# Redesigning a minibinder for RsfS

The target is the bacterial ribosomal silencing factor RsfS.

Target sequence: MKSLKQFMIDVLEDNKAENIISINVKNKSSITDIMILVSGRSTRHVQSIADNLINKLKKNKIKPLGIEGYSQSEWILIDYGDILIHVMHPDAREFYSIEKLWDESLQSDGLIYQ

Starting binder: MLNEILLELSKLKKEISERFGIKFEVYKEGDRYKLAMYSPDGKTMVVIYTTDNIKRFLRYLKIFFEVIIKYLGR

Nothing here is measured: every structure and outcome is a computed prediction.

1. Does the Lys14Thr mutant show higher predicted affinity than the starting binder, our first reference? Binder Lys14, in the first helix, makes no lasting contact with the target. No, the two are comparable. Threonine also stays out of the interface, which probably explains why, and the reference is unchanged.

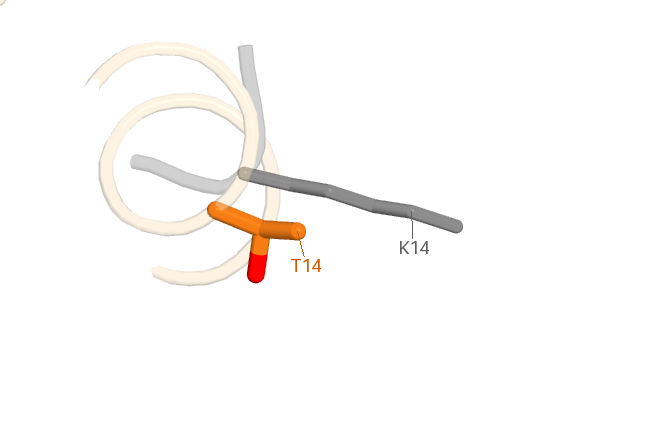
Lys14Thr, with the old side chain gray and the new one orange; target residues, otherwise blue, are too distant to appear. Each close-up shows one of several predicted models, with close polar atoms joined by dashes; the text counts only contacts that most of the models share.

2. Does Ile63Val + Phe64Ile + Val67Leu raise, lower or preserve predicted binding? In the binder's second helix, Ile63 touches target Trp102, Phe64 touches target Ile98, Leu101 and Trp102, and Val67 meets target Leu111. It lowers it. The mutant cannot be placed reliably, but smaller side chains at 63 and 64 may underfill this hydrophobic patch.

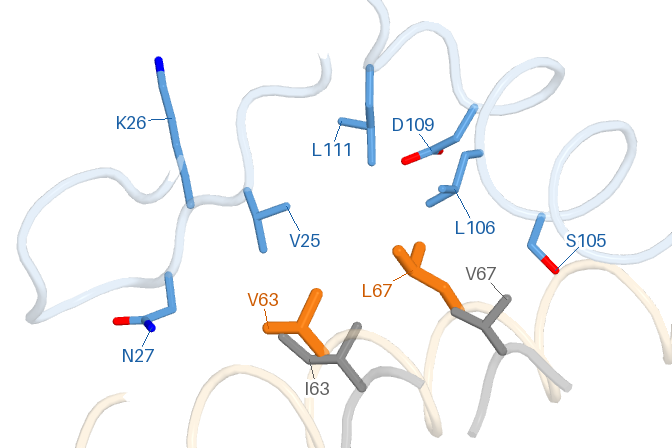
Val67Leu and Ile63Val, with target residues including Val25, Leu106 and Leu111.

3. What affinity change is expected for Met37Tyr + Val47Tyr? Binder Met37, on the second strand, rests against target Tyr96, and loop residue Val47 against target Glu68 and Leu77. A large decrease. No dependable complex emerges; either ring may be too bulky for its site.

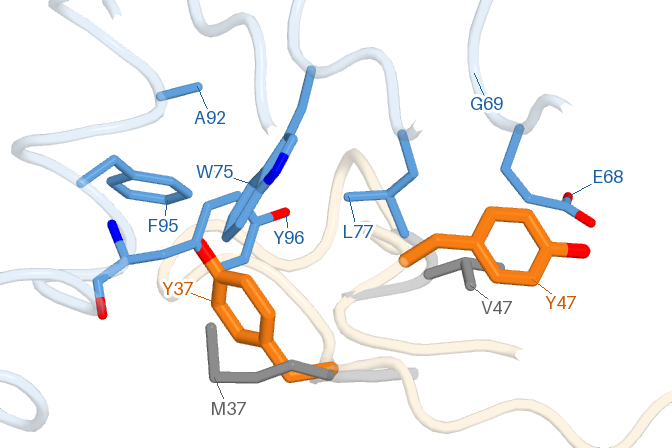
Val47Tyr and Met37Tyr on the reference pose, near target Glu68, Leu77 and Tyr96.

4. True or false: Tyr49Leu + Arg59Val + Val67Ala strengthens predicted binding? Binder Tyr49, on the third strand, hydrogen-bonds to target Asp33 and touches Leu84. Binder Arg59 forms a salt bridge with that aspartate and a hydrogen bond with target Ser29, while Val67 meets target Leu111. False; modelled binding gets much weaker. The docking is uncertain, but removing polar partners of Asp33 is a plausible cause.

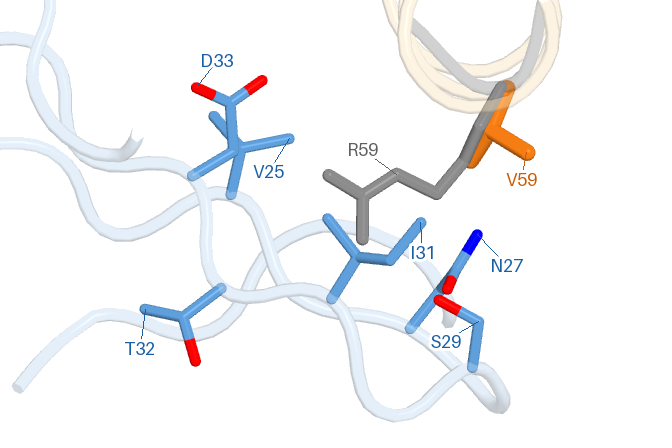
Arg59Val on the reference pose, near target Asn27, Ser29, Ile31 and Asp33.

5. With Ile48Tyr + Ile68His, would the binder be expected to hold on more firmly? Its third-strand Ile48 lies against target Trp75, and its helical Ile68 against target Leu101. No, far less firmly. There is no trustworthy pose, though more polar rings may suit these greasy contacts poorly.

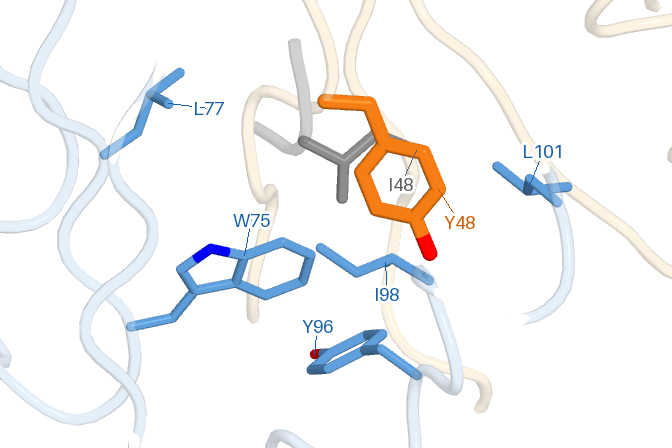
Ile48Tyr among target Trp75, Leu77, Tyr96, Ile98 and Leu101.

6. Does Arg56Gln + Lys70Ala enhance predicted affinity? In the second helix, binder Arg56 touches target Asp33, bonds to the Gly81 backbone and pairs with Asp82, whereas binder Lys70 has no steady partner. No, it is greatly diminished. The complex is unresolved, and losing arginine's charge beside the aspartates seems the likelier cause.

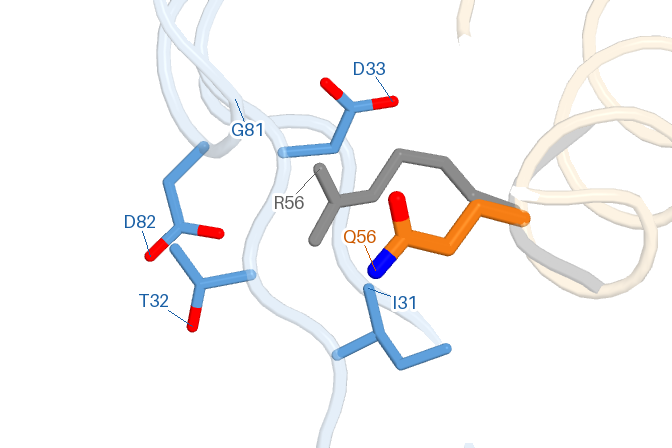
Arg56Gln on the reference pose, near target Asp33, Gly81 and Asp82.

7. Does Arg32Asn + Met37Gly + Tyr71Phe raise, lower or preserve modelled binding? Binder Arg32, on the second strand, bonds to the target's Leu65 backbone and pairs with its Asp79. Binder Met37 touches target Tyr96, and helical Tyr71 touches target Lys100, Leu101 and Leu106. It lowers it sharply. With no reliable structure, a lost salt bridge and a strand loosened by glycine are both possible explanations.

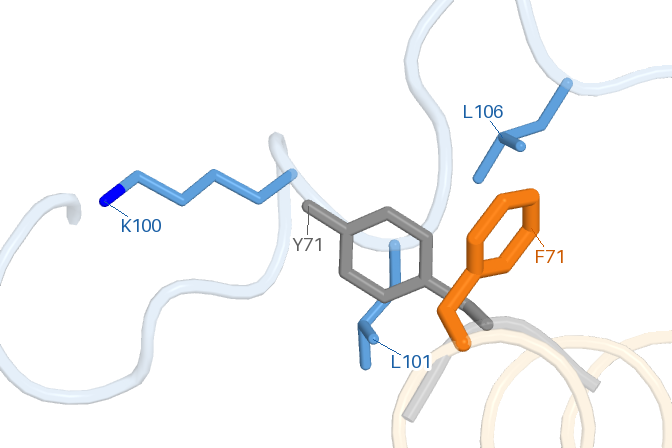
Tyr71Phe on the reference pose, beside target Lys100, Leu101 and Leu106.

8. What is the expected affinity change for Tyr38Trp? This binder loop residue only grazes target Tyr96. A decrease. The mutant's placement is uncertain, and so faint an original contact does not explain the loss.

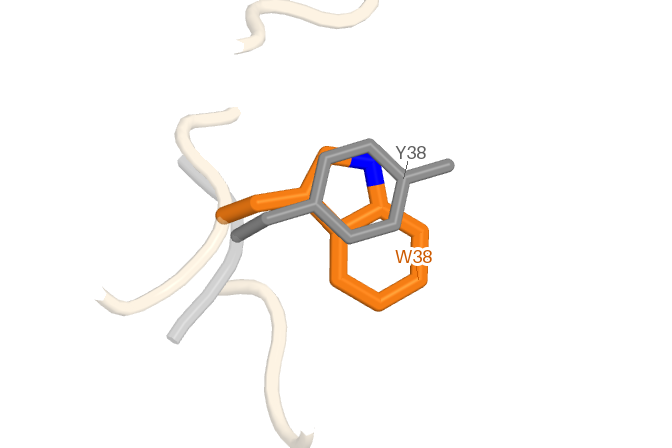
Tyr38Trp, with no target residue near enough to draw.

9. True or false: Phe24Tyr + Val46Pro strengthens predicted binding? Binder Phe24, on the first strand, has no steady target contact, while loop residue Val46 touches target Trp75 and Tyr96. True, it improves, and this mutant becomes the reference. Tyr24 stays off the interface and Pro46 keeps valine's partners. The backbone of binder residues 37 to 39 now hydrogen-bonds to target Tyr96, although the second helix loses some packing. Proline may steady the loop, but its effect is not isolated.

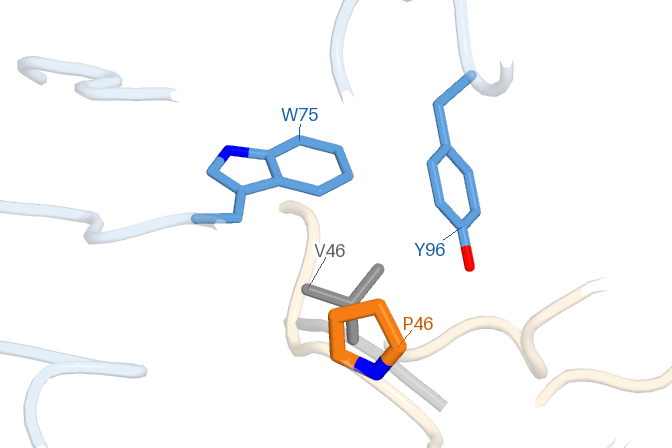
Val46Pro beside target Trp75 and Tyr96.

10. Would Val47Asp make the modelled binder hold on more firmly? Its valine sits against target Glu68 and Leu77. No, much less firmly. No convincing pose remains, probably because aspartate puts a negative charge beside a glutamate and a hydrophobic leucine.

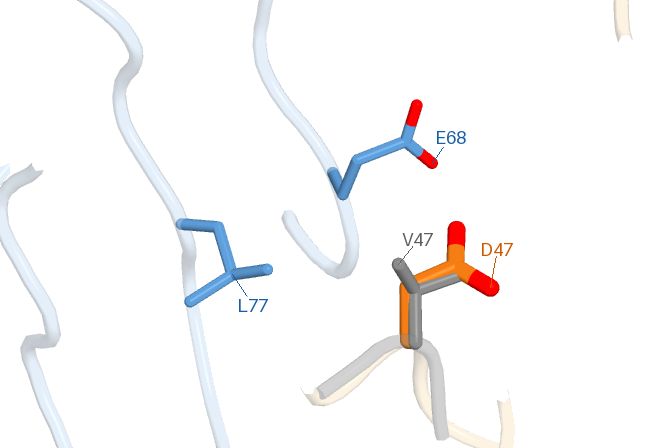
Val47Asp on the reference pose, beside target Glu68 and Leu77.

11. Does Met37Gln + Tyr38Arg + Arg59Val enhance computed affinity over the reference? Binder Met37 and Tyr38 bond through their backbones to target Tyr96, and Arg59 now only brushes target Lys26 and Asn27. No, it falls steeply. The binding mode is unclear, and the old contacts do not single out a cause.

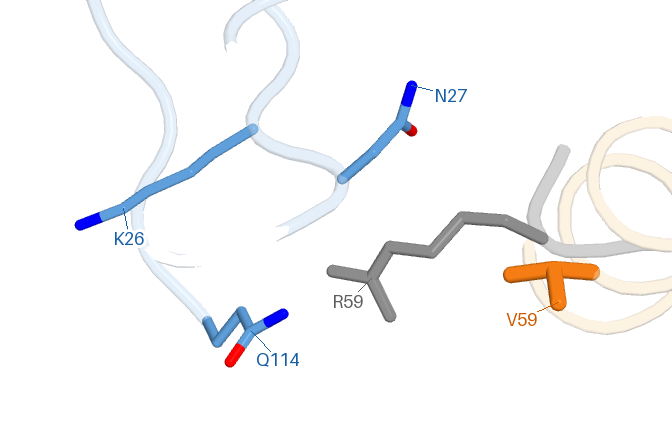
Arg59Val on the reference pose, near target Lys26, Asn27 and Gln114.

12. Does Pro46Val + Tyr49Leu + Val67Pro raise, lower or preserve predicted binding? Binder Pro46 touches target Trp75 and Tyr96, Tyr49 touches target Leu84, and Val67 now meets target Leu101. It lowers it greatly, leaving no credible complex. Proline at 67 probably disrupts the helix, though the other replacements may contribute.

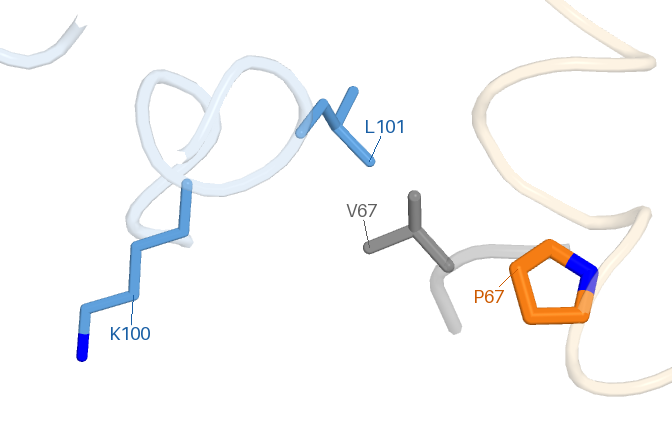
Val67Pro on the reference pose, beside target Lys100 and Leu101.

13. What affinity change is expected for Thr50Tyr + Ile63Leu? Binder Thr50, on the third strand, contacts target Glu68 and Leu77, and Ile63 contacts target Trp102. A large decrease. The new contacts are uncertain, but a rigid tyrosine ring may not fit the space at 50.

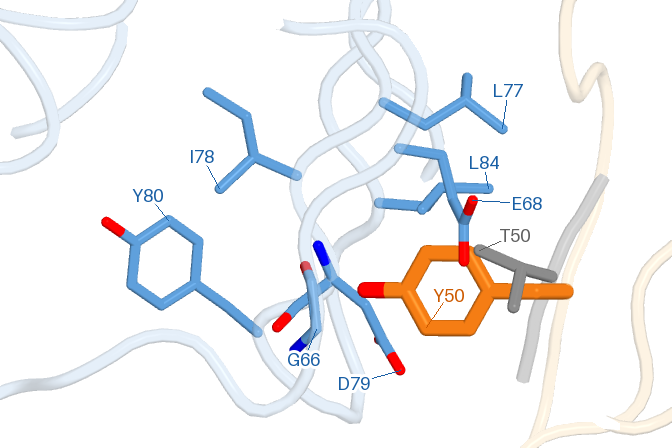
Thr50Tyr on the reference pose, near target Gly66, Glu68, Leu77 and Asp79.

14. True or false: Pro40Trp + Tyr49Phe strengthens modelled binding? Binder loop residue Pro40 leans on target Phe95, and Tyr49 on target Leu84. False; predicted binding is far weaker. The mutant finds no clear position, perhaps because tryptophan reshapes the loop, or because the tyrosine hydroxyl matters.

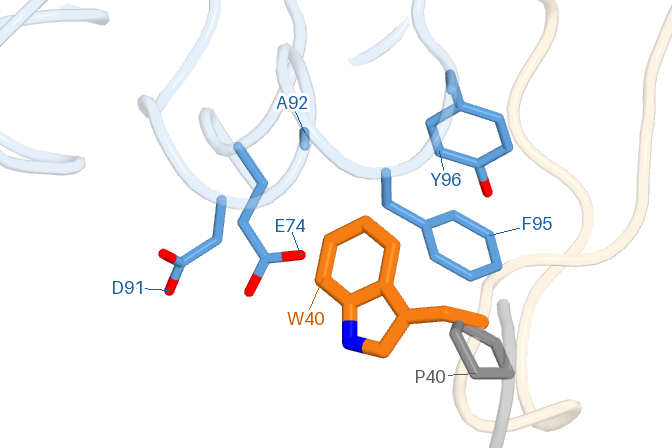
Pro40Trp near target Ala92, Phe95 and Tyr96.

15. Given Thr50Met + Arg59Asn + Ile63Glu, would the binder be predicted to grip more firmly? Its Thr50 touches target Glu68 and Leu77, Arg59 skims target Lys26 and Asn27, and Ile63 meets target Trp102. Yes, more firmly, and all three replacements enter the reference. Met50 extends threonine's contacts to target Gly66 and Ile67, Asn59 hydrogen-bonds to the target's Lys26 backbone, and Glu63 still lies against Trp102. Flexible methionine may fit where tyrosine could not, and asparagine offers a polar group that valine lacks, but the credit cannot be divided.

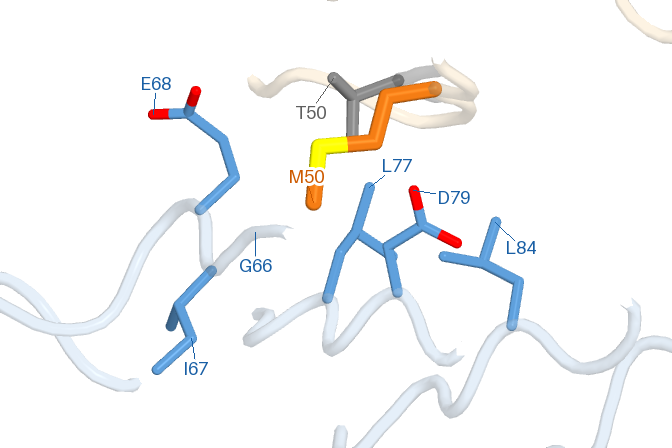
Thr50Met with target Gly66, Ile67, Glu68 and Leu77.

16. Does Pro40Leu enhance predicted affinity? The binder's proline still rests on target Phe95. No, it is diminished. Leucine touches Phe95 too, and contacts elsewhere are both gained and lost, so they offer no clear explanation. Proline's restraint on the loop may be what matters.

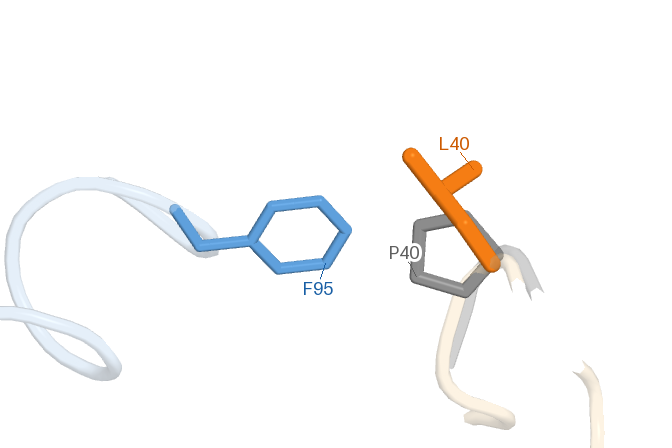
Pro40Leu beside target Phe95.

17. Does Met37Gln alone raise, lower or preserve computed binding? Binder Met37 lies against target Tyr96. It raises it, giving a new reference. Glutamine keeps that contact, while on the same strand Arg32 regains packing with target Gly66 and Asp79, and Lys34 with target Glu68. The strand may sit better with a polar side chain of similar length. This suggests that the loss in mutant 11 comes from its other replacements or its different background.

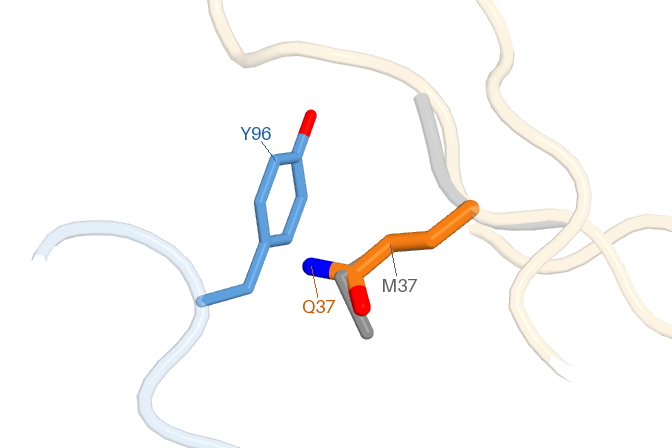
Met37Gln beside target Tyr96.

18. What is the expected affinity change for Asp52Arg + Val67Asn? Binder loop residue Asp52 sits near the like-charged target Asp79, and Val67 touches target Leu101. An increase, and both replacements are carried forward. Arg52 lies against target Leu65, and Asn67 keeps the Leu101 contact while hydrogen-bonding to its backbone. Relieved repulsion, the new bond or both may outweigh the loss of binder Arg32's salt bridge to Asp79.

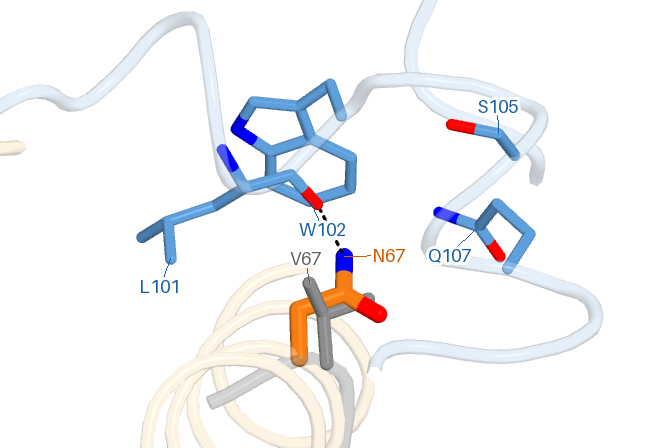
Val67Asn near target Leu101, Trp102, Ser105 and Gln107.

19. True or false: Ile48Leu + Tyr49Gly strengthens predicted binding? Binder Ile48 touches target Trp75, while Tyr49 hydrogen-bonds to target Asp33 and touches Leu84. False; it gets much weaker, and the reference stands. The binder shifts, with Leu48 reaching target Ile98 as well as Trp75, and Gly49 scarcely meeting target Leu77. Removing the tyrosine probably takes away an anchor and loosens the strand.

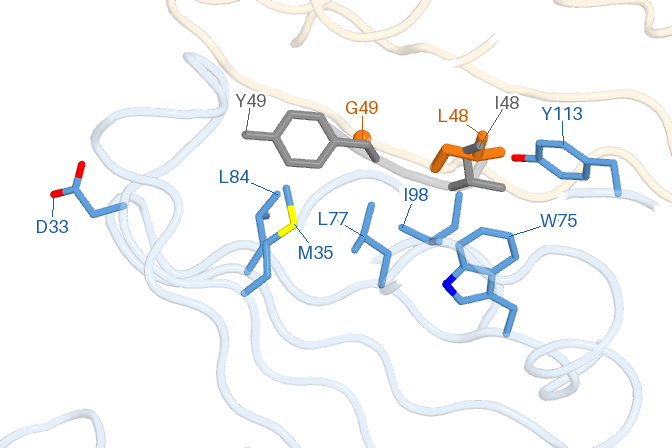
Ile48Leu and Tyr49Gly with target Asp33, Trp75, Leu77, Leu84 and Ile98.

The best design is mutant 18, which is predicted to bind far better than the start. It carries Phe24Tyr + Met37Gln + Val46Pro + Thr50Met + Asp52Arg + Arg59Asn + Ile63Glu + Val67Asn.

Final sequence: MLNEILLELSKLKKEISERFGIKYEVYKEGDRYKLAQYSPDGKTMPVIYMTRNIKRFLNYLKEFFENIIKYLGR

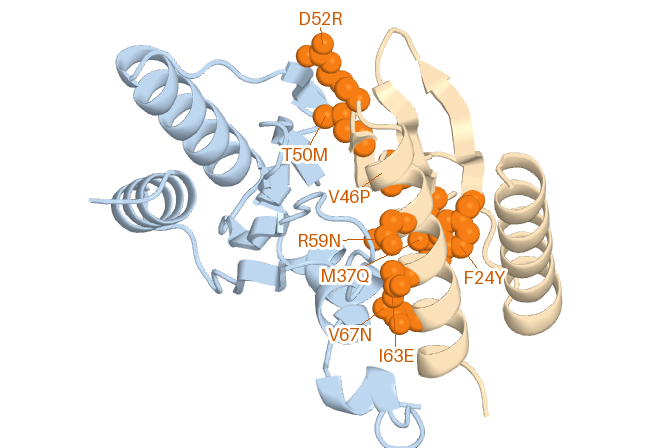
The final complex, with the target pale blue, the binder pale orange and the changed side chains as orange spheres.

Against RsfS, the predictions favor a hydrophobic centre with polar contacts around it. Binder Val47, Ile48 and a flexible Met50 cover the target's Glu68, Trp75 and Leu77, while binder Tyr49 offers a ring to target Leu84 and a hydrogen bond to Asp33. From the second helix, large hydrophobic side chains at 60, 64, 68 and 71 cover the region around target Leu101 and Trp102.

At the edges, the predictions favor arginine at 56 facing target Asp33 and Asp82, glutamine at 37 against target Tyr96, and proline at 40 against target Phe95. Binder Arg32 bonds to the target's Leu65 backbone, and Lys34 pairs with target Glu68. Proline at 46, arginine at 52 and backbone-bonding asparagines at 59 and 67 are also favored, though only as parts of combined replacements.

The clearest things to avoid in the binder are aspartate at 47, tryptophan at 38 and giving up Pro40. With less certainty, the combined mutants also argue against replacing Tyr49 or Arg56, putting bulky rings at 37, 47, 48 or 50, and placing proline in the second helix.